The target is a flavin reductase from Actinomycetes. The site of interest is a patch of loops and strands with a short stretch of helix, offering exposed backbone alongside charged and nonpolar side chains.

Target sequence: MTVAVSSHSATSSATGIAPGRFKQAFRRYPAGVVVVTADAGLGPVGFTATSLTSLSLDPPLVSFAIGTTTSSWPHVERSASAVVNFLGADQQALATTFATSGIDRFAAPTNWRRLPQGEPVLDGVAGWMRLDIEQLVPAGDHRIVIARVVDSWLDEGRSPLLFHDGSYLAV

Starting design, an 80-residue minibinder: MLEGMTEEEQFEAIANLVQRLIEESKANPGASAEEVFEAIRAVLQAFIQQGPSAELFRRVQKEVHRRLEAYLEEVERERQ

The predicted pose of the binder on its target:
């Protein structure tokens, strides 16, 4: 008598949980939505992230992740600075734009400007933080960017954009 | 102009050029901080086109930002 053994975890068990199970688990975790923007001197780049973390108060550090195969990575790798743009609840289209491959994310209708130091910043956001990038730490198919917050601006009248279970939400 | 230089020599050359641009602006009563930022941005754009390592370029940018912040603080003090 033989018992069939399921093998649906066999191809991924050497490295951990299967990718599908991993993604499913993270649909339970609500996240704030930001757009990270930078310009190393080759023009503005930016990408939508849900991985922003407050890391340290003294010094004031944040972290976020970026995939090494993304179009933004070569630019972020070369940048000393970046901006985290906190999206407002009414900016789902902007979040989608900065998550879409193969388009000019900074073309109309995206409204943006430069800070005096040259970093791109998006107009109408709920706030932003200007970052000095301090470390780029390998982490699987990503790099963890560790950065010191050196300036900020907040619009205290704006509700934030969230991401939960595959959908954008307002609070 | 940067061919044949070590990375440390390239860093110092760019930092010195940036400092000279700042000093020339301070000597010119009609100069604006915005003009200095644009000139320095152009220097960085030329430097990145020469293909420095990502680490060297980031190191240069950090030094440039430090000098610009010091310059901007000085400009603001003079307006008080």
């Amino acid at each position: 008598m033989t018992v069939a053994v399921s093998s649906h975890s066999a191809t991924s068990s050497a490295t951990g949980i299967a990718p599908g199970r991993f993604k499913q688990a993270f649909r339970r975790y609500p996240a704030g939505v930001v757009v990270v923007t930078a310009d190393a001197g080759l023009g503005p780049v930016g990408f939508t992230a849900t991985s922003l973390t407050s890391l340290s108060l003294d010094p004031p550090l944040v972290s976020f992740a970026i995939g090494t195969t993304t179009s933004s990575w070569p630019h972020v790798e070369r940048s000393a600075s970046a901006v985290v743009n906190f999206l407002g609840a009414d900016q789902q289209a902007l979040a989608t734009t900065f998550a879409t491959s193969g388009i000019d994310r900074f073309a109309a209708p995206t409204n943006w400007r430069r800070l005096p130091q040259g970093e791109p910043v998006l107009d109408g956001v709920a706030g932003w933080m200007r970052l000095d990038i301090e470390q780029l730490v390998p982490a699987g198919d990503h790099r963890i960017v560790i950065a010191r917050v050196v300036d900020s601006w907040l619009d205290e009248g704006r509700s934030p954009l969230l991401f939960h279970d595959g959908s954008y939400l307002a609070v | 102009m940067l061919e044949g230089m070590t990375e440390e020599e390239q860093f110092e050359a760019i930092a010195n050029l940036v400092q000279r641009l700042i000093e020339e602006s301070k000597a010119n009563p009609g100069a604006s901080a915005e003009e200095v930022f644009e000139a320095i941005r152009a220097v960085l754009q030329a430097f990145i086109q020469q293909g420095p390592s990502a680490e060297l370029f980031r190191r240069v940018q950090k030094e440039v930002h430090r000098r610009l912040e010091a310059y901007l603080e000085e400009v603001e003090r003079e307006r008080q």

All structures here are modelled, and every effect on binding is a prediction rather than a measurement. At the start, binder helix 2 rests against target A40, L42 and P116, while helix 3 runs past target A40 and E77 to A80 and reaches R130 and I133. Each variant is built from the best design so far, called the reference, and compared with it.

The first variant is R58→K/Q61→K, both on helix 3. Binder R58 lies against target R78 and S79, and binder Q61 hydrogen-bonds to the backbone of target A40 and A80. According to the structural model, the pair decreases binding, so the starting design remains the reference. The variant cannot be placed reliably on the target, leaving its contacts unknown. Lysine may be a poor substitute for the flat guanidinium of arginine, the neutral amide of glutamine, or both.

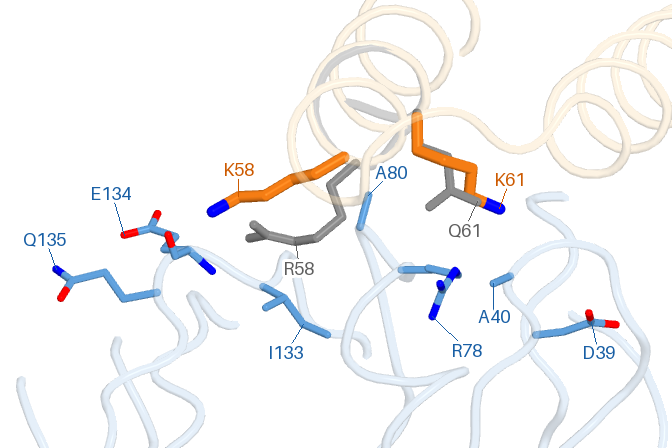
R58→K/Q61→K laid onto the reference pose near target A40, R78, A80 and I133, with old side chains gray, new ones orange and target residues blue. The close-ups each come from a single predicted structure, whose polar contacts are dashed; only those that persist from model to model count as bonds in the text.

Next is E23→D/F57→Y. Binder E23, on helix 1, has no lasting contact with the target, while F57, on helix 3, touches target A40. What follows for binding is a predicted enhancement, and this variant becomes the reference. Y57 keeps the A40 contact, hydrogen-bonds to that residue's backbone and also meets target R78, whereas D23 stays out of contact. The added hydroxyl is the likelier cause, though the mutations are not tested separately.

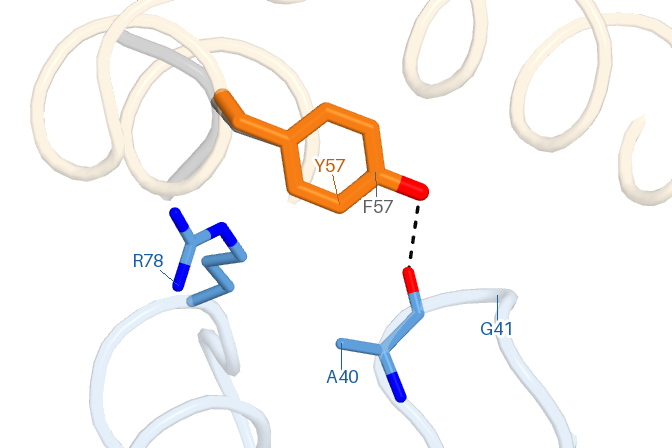
F57→Y beside target A40, G41 and R78.

In R41→D/L72→I, the original R41 on helix 2 sits near the like charge of target R114, and L72 on helix 3 leans on target Q117. Carrying these mutations, the modelled complex appears less stable than the reference, and both are dropped. Neither new residue holds a contact with the target. Any relief of repulsion from R114 may be outweighed by the lost packing, or by bringing a carboxylate toward target D39.

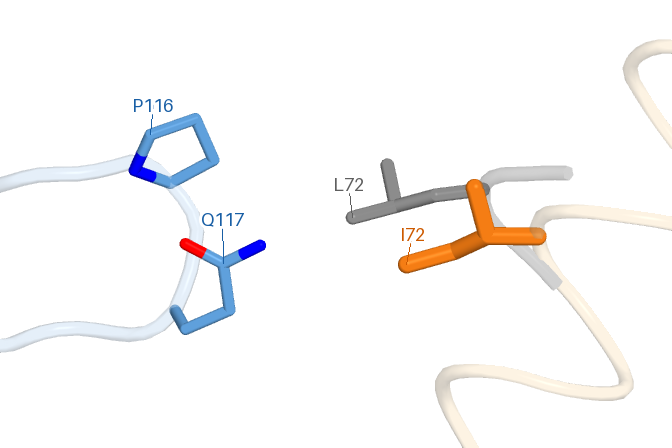
L72→I beside target P116 and Q117.

Q61→H changes only the helix 3 glutamine that hydrogen-bonds to the backbone of target A40 and A80. The model predicts a large increase in binding, making this the new reference. H61 keeps the bond to A80 and nestles against target A40, S79 and A80. Elsewhere, binder R58 gains hydrogen bonds to the backbone of target S79 and I133, binder K62 loses its bond to I133, and binder R41 forms a salt bridge with target D39. The ring probably fills the space between the target loops better than glutamine does, helping its neighbours settle.

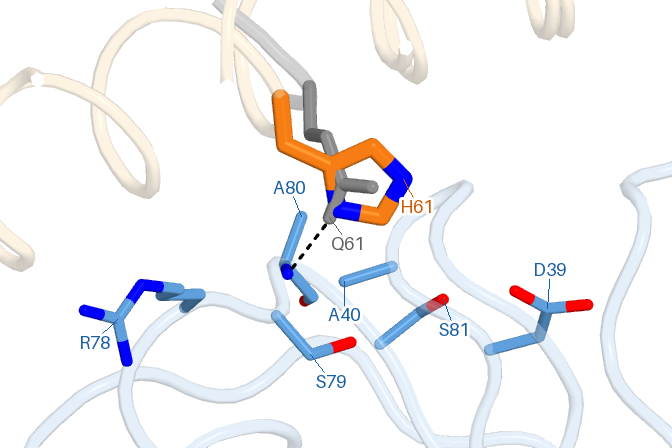
Q61→H among target A40, S79 and A80.

A54→D alters a helix 3 alanine that sits against target E77 and R78. The expected result for binding is severe impairment, so A54 stays. No trustworthy bound arrangement emerges for inspection. A plausible reading is that the spot has little room for a larger, charged side chain, especially beside the carboxylate of E77.

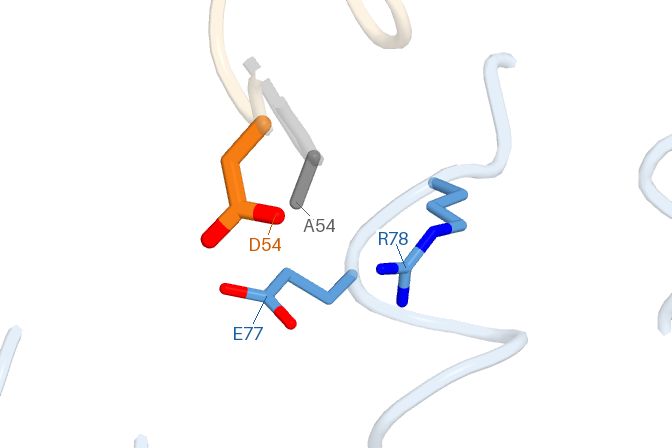
A54→D laid onto the reference pose beside target E77 and R78.

K62→F/E69→K acts on helix 3, where K62 touches target A80 and E69 forms a salt bridge with target R130 while lying near the like charge of target D132. The computed complex appears less stable than the reference, which is retained. F62 still touches A80, and K69 rests on target Q117 with the salt bridge gone. Reversing the charge near R130 may be the cost, but the phenylalanine could contribute too.

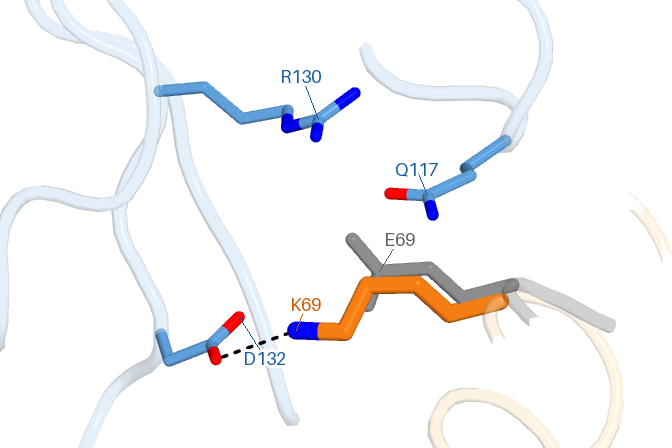
E69→K with target Q117, R130 and D132.

R58→A/L68→N replaces the arginine that lies along target R78 and bonds to the backbone of S79 and I133, together with a helix 3 leucine touching target Q117. According to the model, binding decreases sharply, and neither mutation is kept. A58 retains only the R78 contact, and N68 hardly reaches Q117. Binder H65 also switches its hydrogen bond from target E119 to D132. Losing the arginine's hold on the backbone likely matters, although its share cannot be separated from the leucine's.

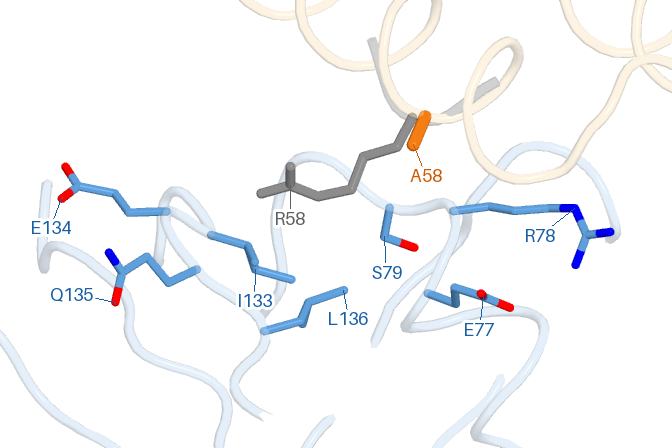
R58→A with target R78, S79 and I133.

H65→R/E69→A again involves the glutamate paired with target R130. Binder H65, one helical turn away, contacts target A80, S81 and Q117 and hydrogen-bonds to E119. The prediction is essentially no net effect on binding, and the reference stands. R65 forms a salt bridge with E119 and hydrogen-bonds to S81 and the Q117 backbone, but comes close to the positive R130. A69 makes no lasting contact, and binder L68 leaves Q117. The gains and losses plausibly cancel.

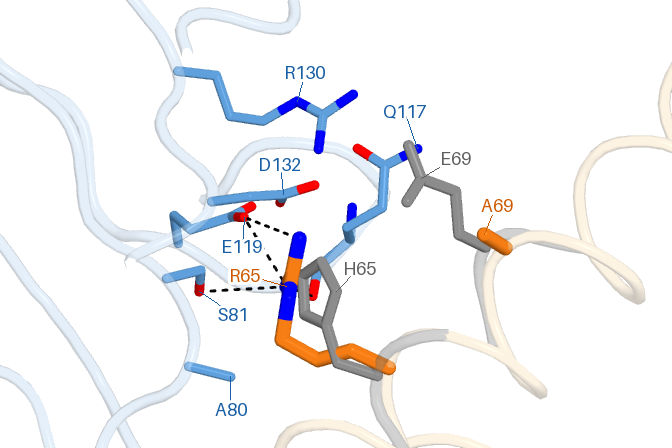
H65→R/E69→A with target S81, Q117, E119 and R130.

K62→Q/E69→D changes the lysine against target A80 and the glutamate that pairs with target R130. With these mutations, the predicted complex looks far less stable than the reference, and the variant is set aside. Its position on the target is too uncertain for contacts to explain the result. Aspartate might fall short of R130 while still feeling repulsion from target D132, and the loss of the lysine may also count.

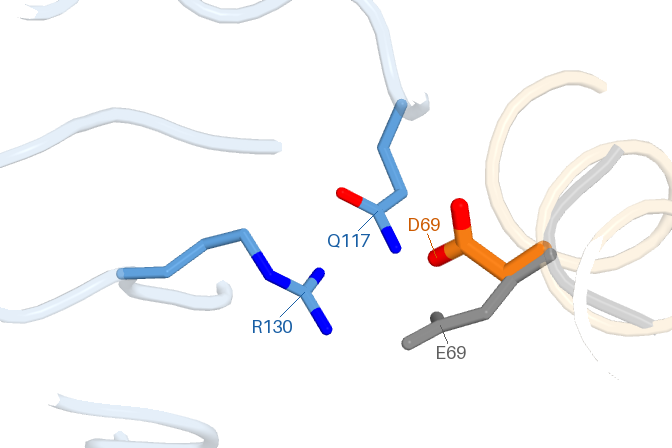
E69→D laid onto the reference pose near target Q117 and R130.

L72→Y replaces a leucine that now lies against target P116 and Q117. In the model, the mutation decreases binding, so L72 is kept. Y72 preserves those contacts and adds a hydrogen bond to the P116 backbone, yet binder H61 loses touch with target S79, and binder L68 with Q117. The bulkier ring may shift helix 3 enough to cost more than the new bond returns.

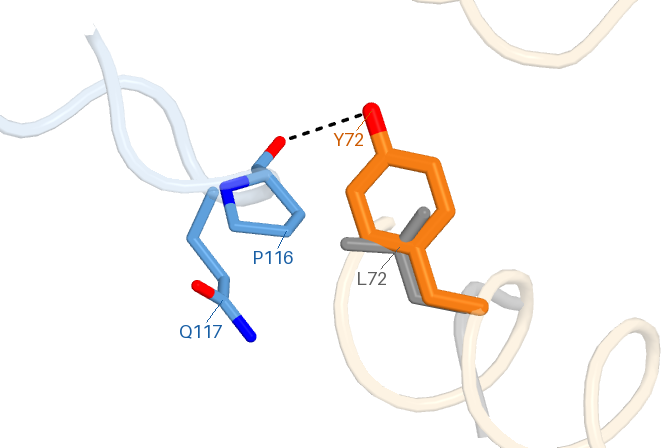
L72→Y beside target P116 and Q117.

Next comes R41→H/L68→T. Binder R41 pairs with target D39, touches G41 and lies near R114, while binder L68 rests on target Q117. What follows is a predicted impairment of binding, and the reference is unchanged. H41 keeps only the G41 contact, T68 has no persistent partner, and binder F37 loses contact with target G118. Both new side chains may simply lack the reach of the old ones.

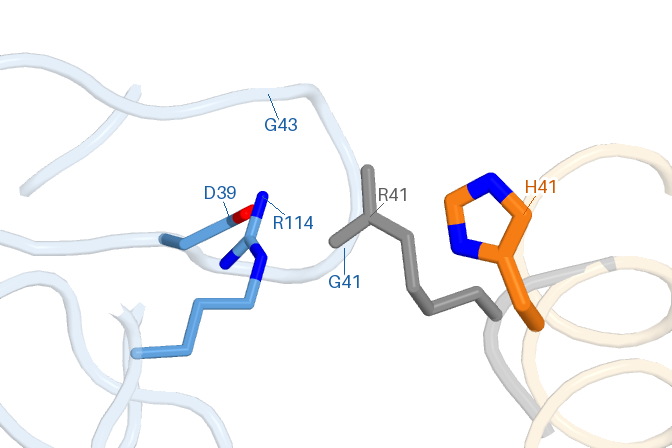
R41→H with target D39, G41 and R114.

In F37→L/L72→R, the original F37 on helix 2 lies against target R114 and G118, and L72 against target P116 and Q117. The modelled complex appears less stable than the reference, so neither mutation carries forward. L37 only grazes P116. R72 keeps the leucine's partners, but binder L68 comes away from Q117, as it does with tyrosine at 72. Thinner packing at 37 and a longer side chain at 72 are both possible causes.

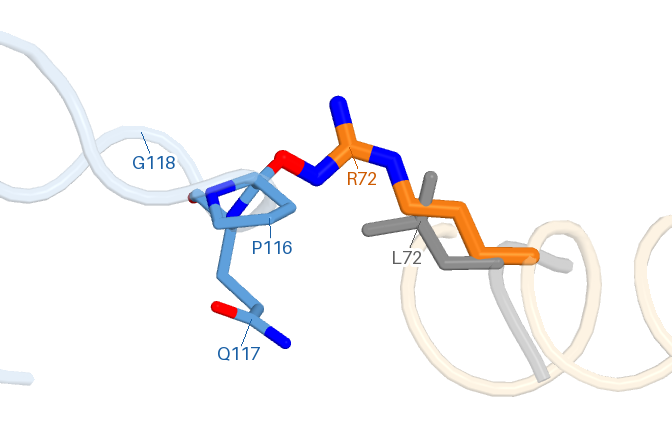
L72→R beside target P116, Q117 and G118.

F37→N/I48→H changes the same phenylalanine, against target R114 and G118, and a helix 2 isoleucine touching target L42. According to the structural model, the pair increases binding, and the variant becomes the reference. N37 hydrogen-bonds to the backbone of target P116, while H48 keeps L42 and also reaches target R78. Binder R41 gives up its salt bridge with target D39 and settles against R114. The new backbone bond and the wider reach at 48 may both help, but neither is isolated here.

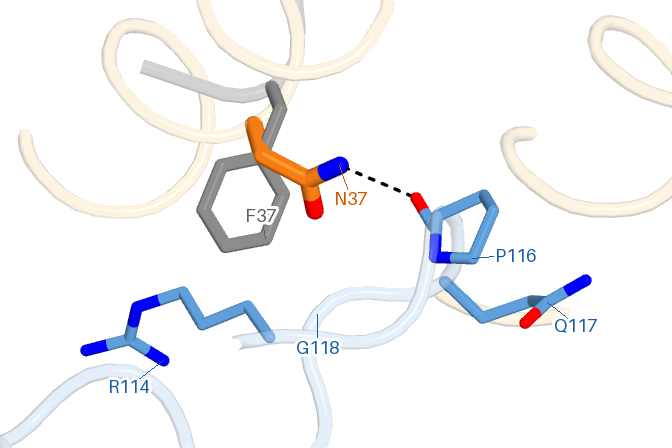
F37→N with target R114, P116 and G118.

Y57→H replaces the tyrosine that hydrogen-bonds to the target A40 backbone and now contacts A40, L42 and R78. The computed consequence for binding is little or no net change, and Y57 stays. H57 keeps the backbone bond and the R78 contact but not the other packing. Binder R41 and Q45 lose their contacts with target G41, as does binder H65 with target A80. A smaller ring seems sufficient when it can still bond to A40.

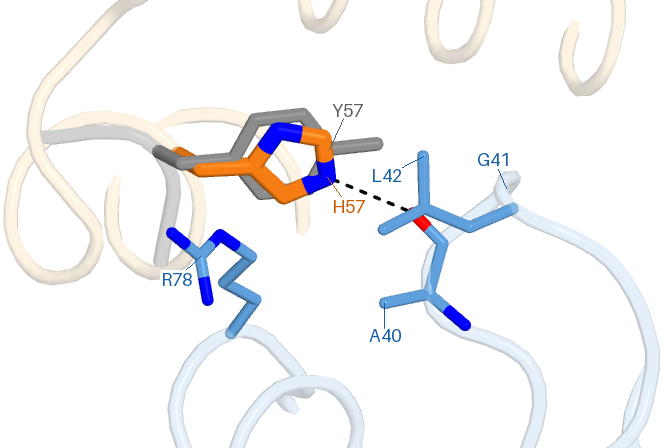
Y57→H with target A40, G41, L42 and R78.

Y57→D starts from the same tyrosine, with its backbone bond to target A40 and its packing against A40, L42 and R78. Carrying this mutation, the modelled complex appears much less stable than the reference, which is retained. D57 touches R78 and forms a salt bridge with it, but the A40 bond is gone. The losses elsewhere match those seen with histidine, so they are unlikely to explain the difference. More probably, the salt bridge cannot replace a ring that donates a hydrogen bond to the backbone.

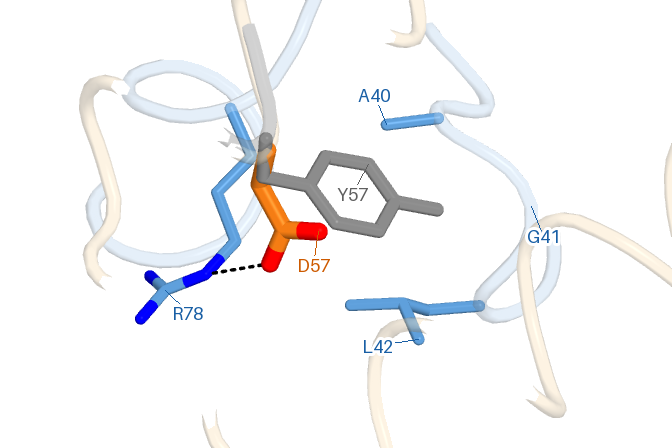
Y57→D with target A40, G41, L42 and R78.

The best design overall carries E23→D/F37→N/I48→H/F57→Y/Q61→H. It is predicted to bind far better than the start, and its interface is modelled with confidence.

Final sequence: MLEGMTEEEQFEAIANLVQRLIDESKANPGASAEEVNEAIRAVLQAFHQQGPSAELYRRVHKEVHRRLEAYLEEVERERQ

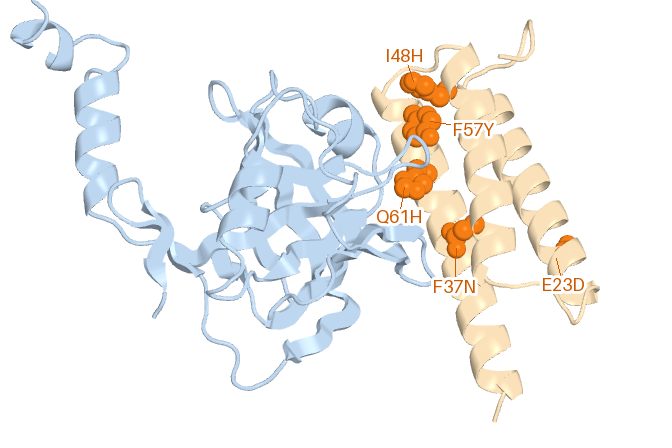
The whole final complex, with the target pale blue, the binder pale orange and the side chains that differ from the start as orange spheres.

The predictions favor a binder that hydrogen-bonds to this target's exposed backbone while packing closely around it. Helix 3 carries the centre of the interface. The clearest preference is for histidine at binder position 61, between target A40 and A80. Position 57 does best with a ring that can donate a hydrogen bond to A40, either tyrosine or histidine, and position 54 favors alanine over aspartate beside target E77 and R78. From paired mutations, and so less certainly, the predictions favor arginine at 58 reaching the backbone of target S79 and I133, and asparagine at 37 by target P116 together with histidine at 48 by target L42 and R78.

Toward the edges, the models favor keeping binder R41 and K62, along with leucines at 68 and 72 against the target loop bearing Q117. Binder H65 and E69 suit target E119 and R130, although arginine at 65 with alanine at 69 does about as well. The predictions argue against aspartate at 54 or 57, tyrosine at 72, and the tested pairs that shorten the side chain at 41, 58 or 68 or put lysine or aspartate at 69. An added hydrogen bond or salt bridge does not by itself improve predicted binding, and has to be weighed against the contacts it displaces.